A phenylalanine sits in a loop between two helices, with charged residues to one side and a leucine-rich surface to the other. It marks the site we are looking at on a bacterial HPt domain-containing protein, and our binder is a nanobody.

The target: MITIEKLNSFGADTTDGLERCFGNESLYLKLVTTIPEDSTFERLNQKIAEKNLDGAFEAAHALKGVLGNLSLTPLYEIAVEITELLRNRTQMDYSELLAKFFAKKDELGKLCAE

The starting nanobody: QVQLVETGGGLVQPGGSLRLSCTASGFTVSSYLMNWVRQAPGKGLEWLSSIFNGRDIKTYADSVKGRFTISRDNAKNTLYLQMNSLQPDDTAVYFCARVNNGIGAENGMYWGQGTQVTVSS

This is the structural model for those sequences.
Amino acid sequence: MITIEKLNSFGADTTDGLERCFGNESLYLKLVTTIPEDSTFERLNQKIAEKNLDGAFEAAHALKGVLGNLSLTPLYEIAVEITELLRNRTQMDYSELLAKFFAKKDELGKLCAE
Amino acid sequence: QVQLVETGGGLVQPGGSLRLSCTASGFTVSSYLMNWVRQAPGKGLEWLSSIFNGRDIKTYADSVKGRFTISRDNAKNTLYLQMNSLQPDDTAVYFCARVNNGIGAENGMYWGQGTQVTVSS
């Protein structure tokens, strides 16, 4: 079960995240639990594999938004990097960045499942 | 130029209904955590409802659960709050709020100017 303490250890800015949720801890934690299962992560992966950089940018930009809204800093920072590369439609091998992003997402998913 | 404009407020009798709209410009509402919040005269802000991006996860404060419904029309870039069974305690200025996703989390939120709802005999 996810807690403020576990999110702090994960590296989230929970003070900011709670403020964005009007001090409502139950709301904040509920919204955080929706992140590891967000299908947009797989859509990003799929669009990159298809070499569809327009679609990949849209997915990365959406993920950056929701991660920033919940102050999930470790994921947000990776999403920013991916988004800026895709904003420029940079043709490169994204596999290392995606592996890092998904590993961090899975780490959060394990915390939510405990 | 992020803008949020609330409309649909007004005077209604107890037991009545109103539908509030929040029209957004400068961003796509489906990409953000969007909220309805109200402020009654002389009181602090009260969170009412949220709709979260991706899967349309909707949440409600206990005080409005069953009476209020949040929804979103992506084609019109508009957030709605359907308010039923209104009572005098629902009298307030109603705001939509976008949780800021921007670089530098200091910005917090963007708010509309609000729309007045008055529930009175």

The structures and binding effects here may look convincing, but all are computed and none is measured. Numbering is sequential along each chain, with no antibody scheme. Each trial alters the best nanobody so far, the template, and is judged against it.

## Trial 1: Position 108

Gly108Lys, in CDR3, is predicted to be helpful. Glycine has no steady contact, whereas lysine forms salt bridges with the target's Asp16 and Glu19, which plausibly outweigh repulsion from neighbouring Arg20. Binder Arg55 also gains a hydrogen bond to the backbone of target Thr34. Lys108 joins the template.

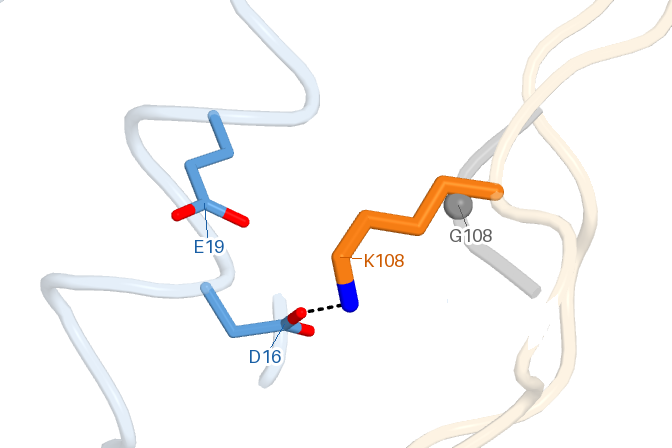
Gly108Lys beside target Asp16 and Glu19, with the old residue gray, the new orange and the target's residues blue. These views use one predicted model apiece and draw its polar contacts as dashes; some don't hold up in repeat predictions, and the text doesn't count them.

## Trial 2: Position 99

Val99Trp, also in CDR3, is predicted to be very harmful. Valine rests against target Arg20 and Asn69, but with tryptophan the nanobody cannot be placed reliably. The large ring probably lacks room.

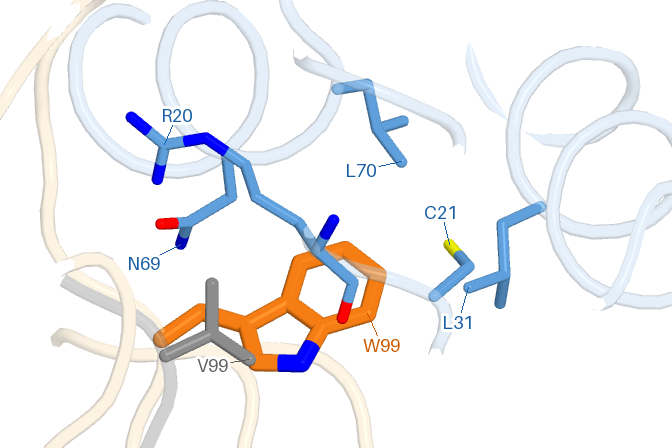
Val99Trp with target Arg20, Cys21 and Asn69.

## Trial 3: Position 102

The prediction for Gly102Asp is helpful, and we carry it forward. Both residues hydrogen-bond to target Arg20 through the CDR3 backbone, and binder Lys108 actually loses its salt bridge to target Glu19. The contacts leave this gain unexplained.

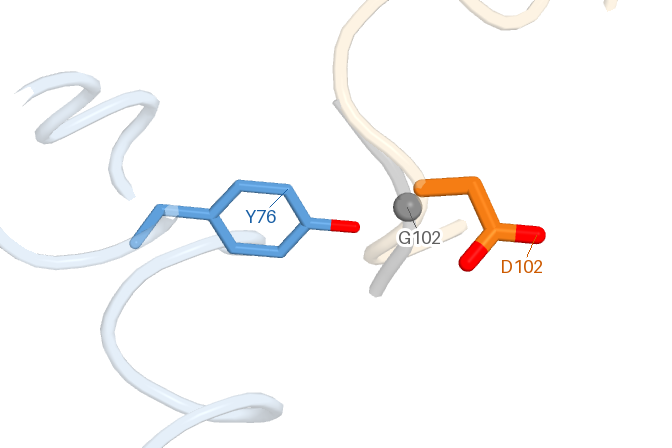
Gly102Asp with target Tyr76.

## Trial 4: Position 108

Lys108Ala is predicted to be harmful. Alanine only grazes target Glu19 and Arg20, and the salt bridge to Asp16 disappears, apparently with nothing to compensate.

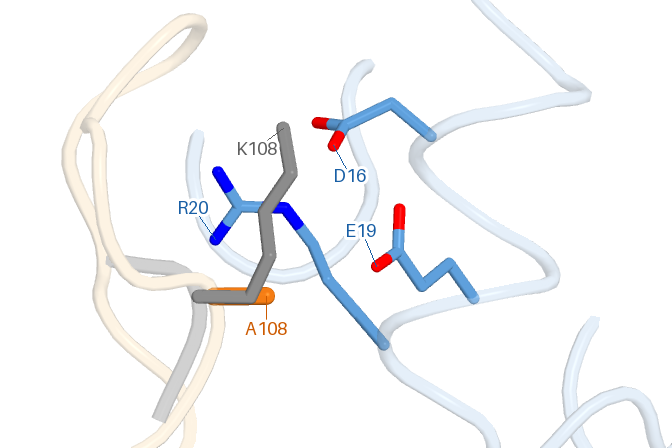
Lys108Ala with target Asp16, Glu19 and Arg20.

## Trial 5: Position 55

In CDR2, Arg55His is predicted to be harmless, with no real gain. Arginine here just brushes target Thr34 and Glu37, while histidine lies against Asp38 and hydrogen-bonds to it. A new bond need not improve a design, and the template stays.

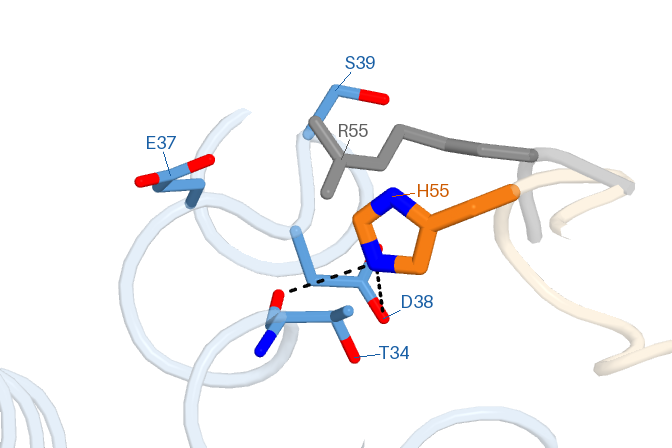
Arg55His with target Thr34, Glu37 and Asp38.

## Trial 6: Position 109

Met109Phe comes out neutral in the prediction. The ring touches target Arg20 and Phe22 from CDR3, as methionine does, so it seems an equivalent filler. Binder Lys108 regains its salt bridge to target Glu19, without evident benefit.

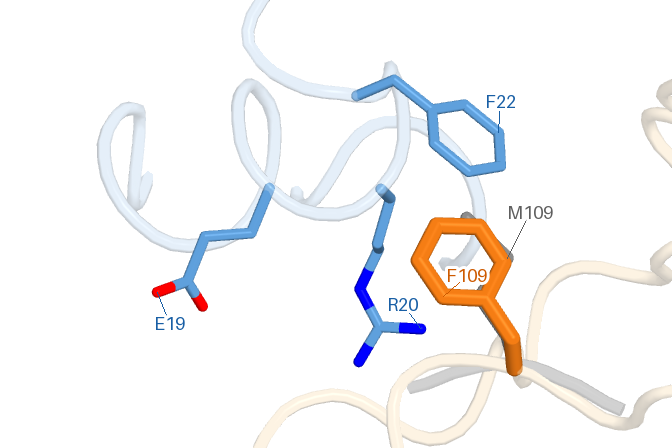
Met109Phe with target Glu19, Arg20 and Phe22.

## Trial 7: Position 103

Ile103Phe is predicted to be severely harmful. Isoleucine in CDR3 nestles against target Gly68, Ser71 and Tyr76. Phenylalanine trades Gly68 for Thr73, and binder Asn101 loses touch with target Gly65, suggesting that the ring displaces the loop.

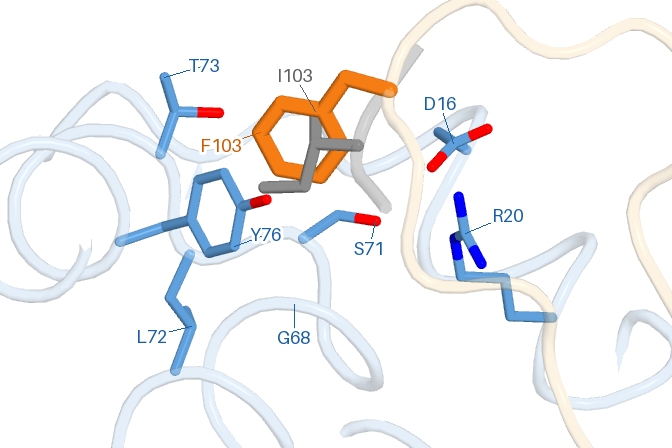
Ile103Phe with target Gly68, Ser71, Thr73 and Tyr76.

## Trial 8: Position 101

For Asn101Phe, the computed effect is harmful. This CDR3 asparagine touches target Gly65, and phenylalanine adds Gly68 and Asn69. Those glycines leave the helix backbone exposed, which may suit a compact polar side chain better than a ring.

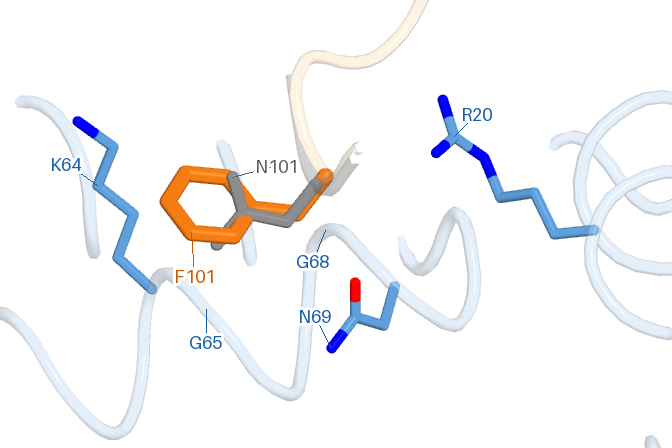
Asn101Phe with target Gly65, Gly68 and Asn69.

## Trial 9: Position 35

Asn35Lys, in CDR1, is predicted to be very harmful. Asparagine sits against target Phe22, and with lysine no dependable complex emerges. Burying a long, charged side chain beside that ring is the likely difficulty.

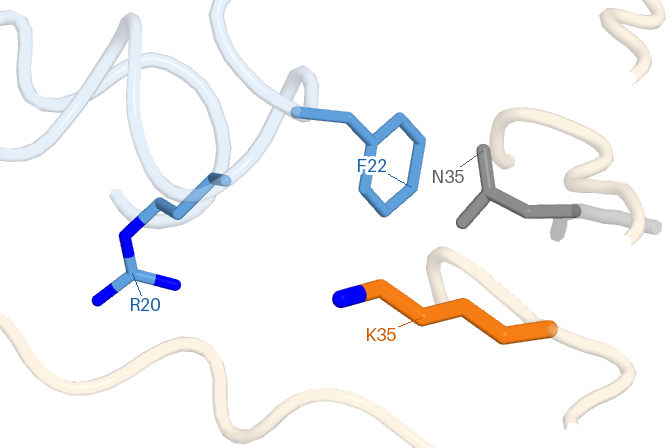
Asn35Lys with target Arg20 and Phe22.

## Trial 10: Position 108

Lys108Pro is predicted to be harmless. Like alanine, proline gives up the salt bridge to target Asp16 and only skims Glu19 and Arg20, but now the backbone of binder Leu33 gains a hydrogen bond to target Asn69. That bond or a stiffer loop may compensate. With no net gain, lysine stays.

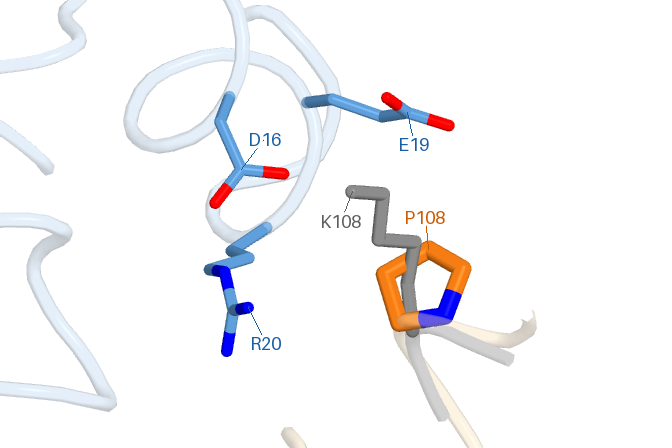
Lys108Pro with target Asp16, Glu19 and Arg20.

## Trial 11: Positions 50 and 55

Together, Ser50Arg + Arg55Ser are predicted to be very harmful. In the template's CDR2, Ser50 hardly reaches target Leu27, and Arg55 hardly reaches target Thr34 and Glu37. The variant has no trustworthy placement. Crowding by the new arginine is plausible, but neither substitution is tested alone.

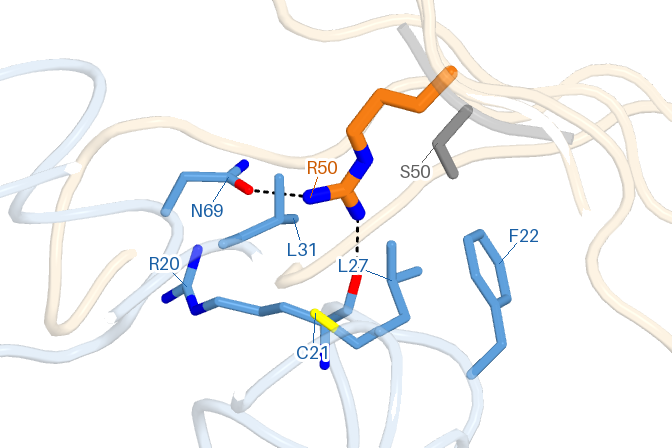
Ser50Arg with target Phe22, Leu27 and Leu31.

## Trial 12: Position 50

Ser50Met has a harmful predicted effect. Where serine grazes target Leu27, methionine reaches Leu31. However, binder Leu33 loses that same leucine and binder Thr59 loses target Lys30, so the longer side chain seems to intrude on its neighbours.

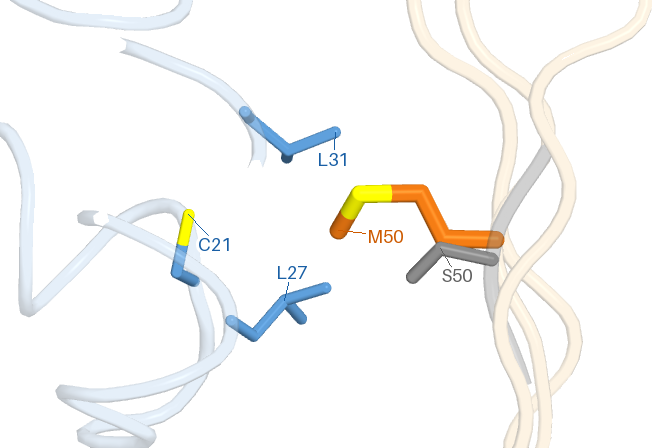
Ser50Met with target Cys21, Leu27 and Leu31.

## Trial 13: Position 101

Asn101His is predicted to be harmful. Histidine keeps the contact with target Gly65 and adds hydrogen bonds to its backbone and to Asn69. These contacts do not explain the loss, though two different rings have now fared worse than asparagine.

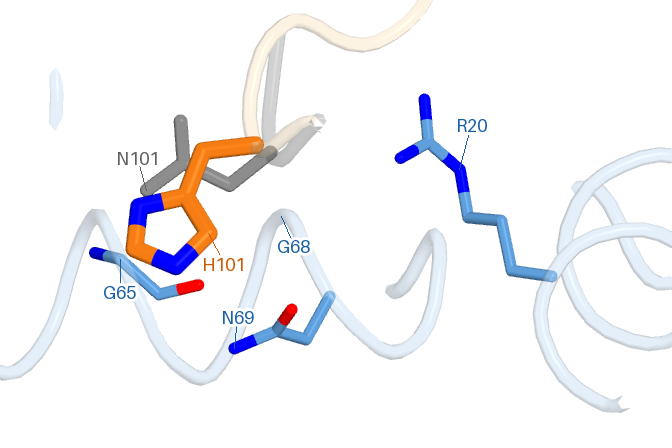
Asn101His with target Gly65, Gly68 and Asn69.

## Trial 14: Positions 33 and 109

Leu33Phe + Met109His is predicted to be greatly helpful, and both enter the template. In CDR1, phenylalanine keeps leucine's contacts with target Leu31 and Asn69 and adds Cys21. Histidine keeps methionine's contacts with target Arg20 and Phe22 and adds hydrogen bonds to the backbone of Glu19 and Arg20.

Elsewhere, binder Asn53 exchanges contact with target Val66 for a hydrogen bond to Asn69, binder Ala97 meets target Phe22, and binder Phe52 leaves target Ile35. Fuller packing and new hydrogen bonds could both contribute, and we cannot divide the credit between the substitutions.

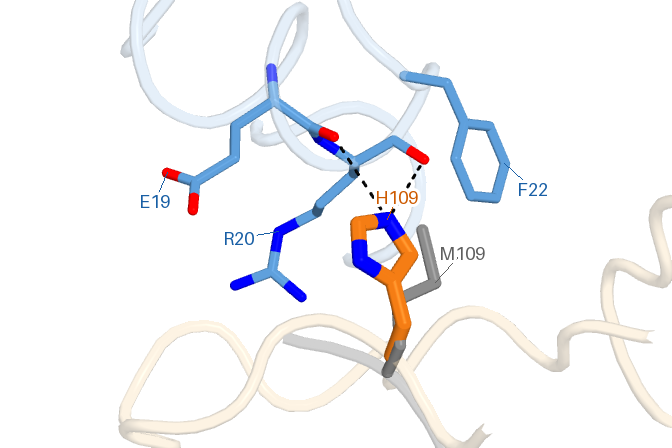
Met109His with target Glu19, Arg20 and Phe22.

## Trial 15: Positions 52 and 101

The prediction for Phe52Gly + Asn101Thr is severely harmful. The CDR2 phenylalanine covers target Leu31, Val66, Asn69 and Leu70, and glycine holds none of them. Threonine keeps target Gly65 but drops Gly68 and Asn69, which asparagine reaches in this template. Binder Phe33, Asn53 and Arg55 also lose contacts. Stripping the hydrophobic patch is a likely cause, although threonine may share the blame.

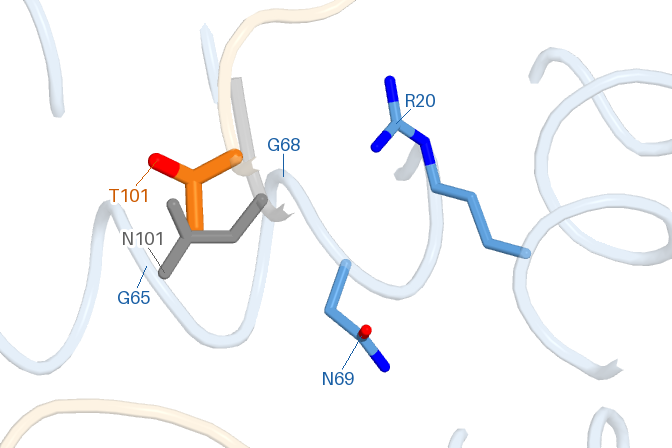
Asn101Thr with target Gly65, Gly68 and Asn69.

## Trial 16: Position 55

Arg55Thr is predicted to be harmless, and the template stands. Arginine now hydrogen-bonds to the backbone of target Thr34 and Glu37 and forms a salt bridge with the latter, while threonine makes no lasting contact. Perhaps water replaces those interactions at little cost.

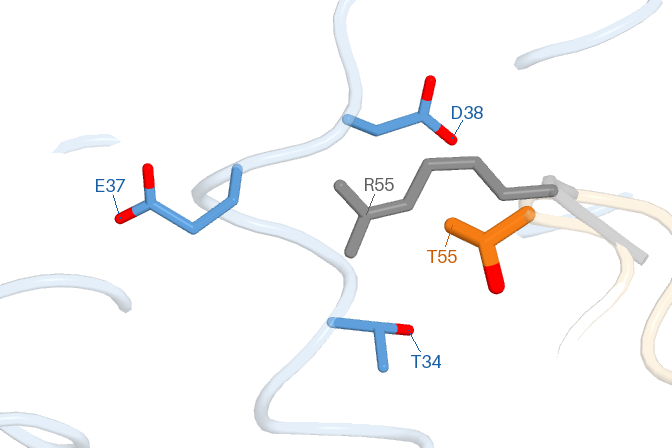
Arg55Thr with target Thr34, Glu37 and Asp38.

## Trial 17: Position 100

Asn100Glu makes no appreciable predicted difference. The CDR3 backbone here keeps its hydrogen bond to target Arg20 and adds one to Asn69, while other contacts come and go. Bonding through the main chain may explain why the side chain matters little. We keep asparagine.

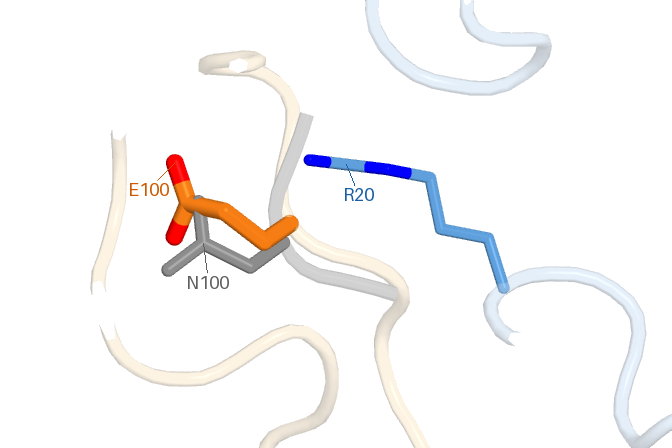
Asn100Glu with target Arg20.

## Trial 18: Position 99

Val99Tyr is predicted to be very harmful. Valine fits against target Arg20 and Phe22. Tyrosine hydrogen-bonds to the Arg20 backbone and reaches Cys21 and Asn69, but leaves Phe22. Binder Phe33 loses target Cys21, and binder Phe52 loses target Asn69 and Leu70. As with tryptophan, bulk appears to disrupt the surrounding fit.

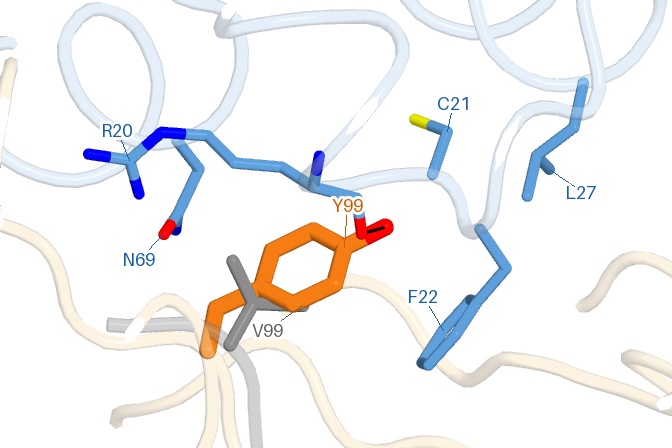
Val99Tyr with target Arg20, Cys21, Phe22 and Asn69.

## Trial 19: Positions 103 and 108

As a pair, Ile103Pro + Lys108Pro are predicted to be harmful. Pro103 retains target Gly68, Ser71 and Tyr76, while Pro108 retains target Glu19 and Arg20 but forfeits the Asp16 salt bridge. Binder Gly104 gains a backbone hydrogen bond to that aspartate, yet binder Asn101 slips off target Gly68 and Asn69. Two prolines may constrain CDR3 too much, though neither is isolated on this template.

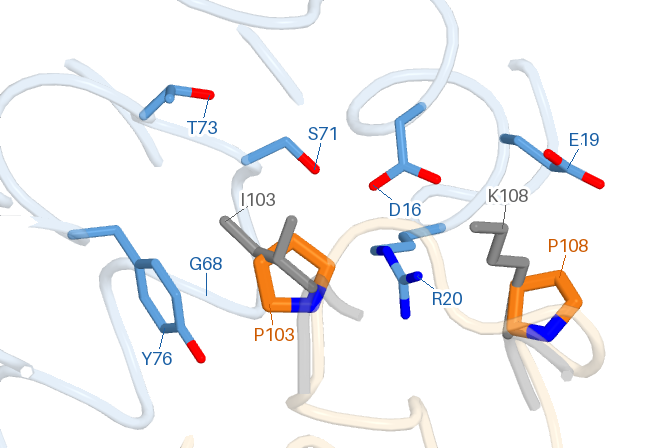
Ile103Pro + Lys108Pro with target Asp16, Arg20, Gly68 and Tyr76.

## What the target wants

The best design is the template from trial 14, carrying Leu33Phe + Gly102Asp + Gly108Lys + Met109His. It is predicted to be far better than the start, with a confidently modelled interface.

Its sequence: QVQLVETGGGLVQPGGSLRLSCTASGFTVSSYFMNWVRQAPGKGLEWLSSIFNGRDIKTYADSVKGRFTISRDNAKNTLYLQMNSLQPDDTAVYFCARVNNDIGAENKHYWGQGTQVTVSS

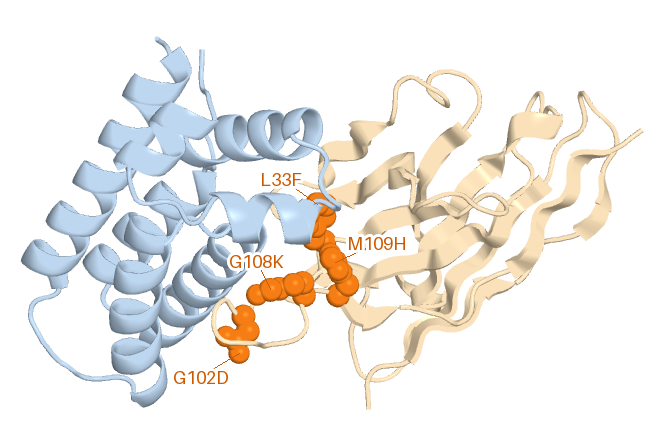
The whole final complex, with the target pale blue, the binder pale orange and side chains that differ from the start as orange spheres.

The predictions favor a snug enclosure for target Phe22, built from binder Asn35, Val37, Trp47, Ala97, Val99, His109 and Trp111. They favor aromatic rings at binder positions 33 and 52 over the hydrophobic patch around target Leu31, with Phe33 accompanied by His109, which both packs and hydrogen-bonds.

Along CDR3, the preferred arrangement holds target Arg20 through the backbone at 100 and 102, with aspartate ahead of glycine at 102. Binder Asn101 and Ile103 lie against the surface around target Gly68. Lysine at 108 suits the target's acidic edge, although proline alone does about as well, and position 55 tolerates varied side chains.

Above all, the predictions argue against large rings at binder positions 99, 101 and 103, lysine at 35 and long side chains at 50. Where the fit is already close, extra contacts can come at the neighbours' expense.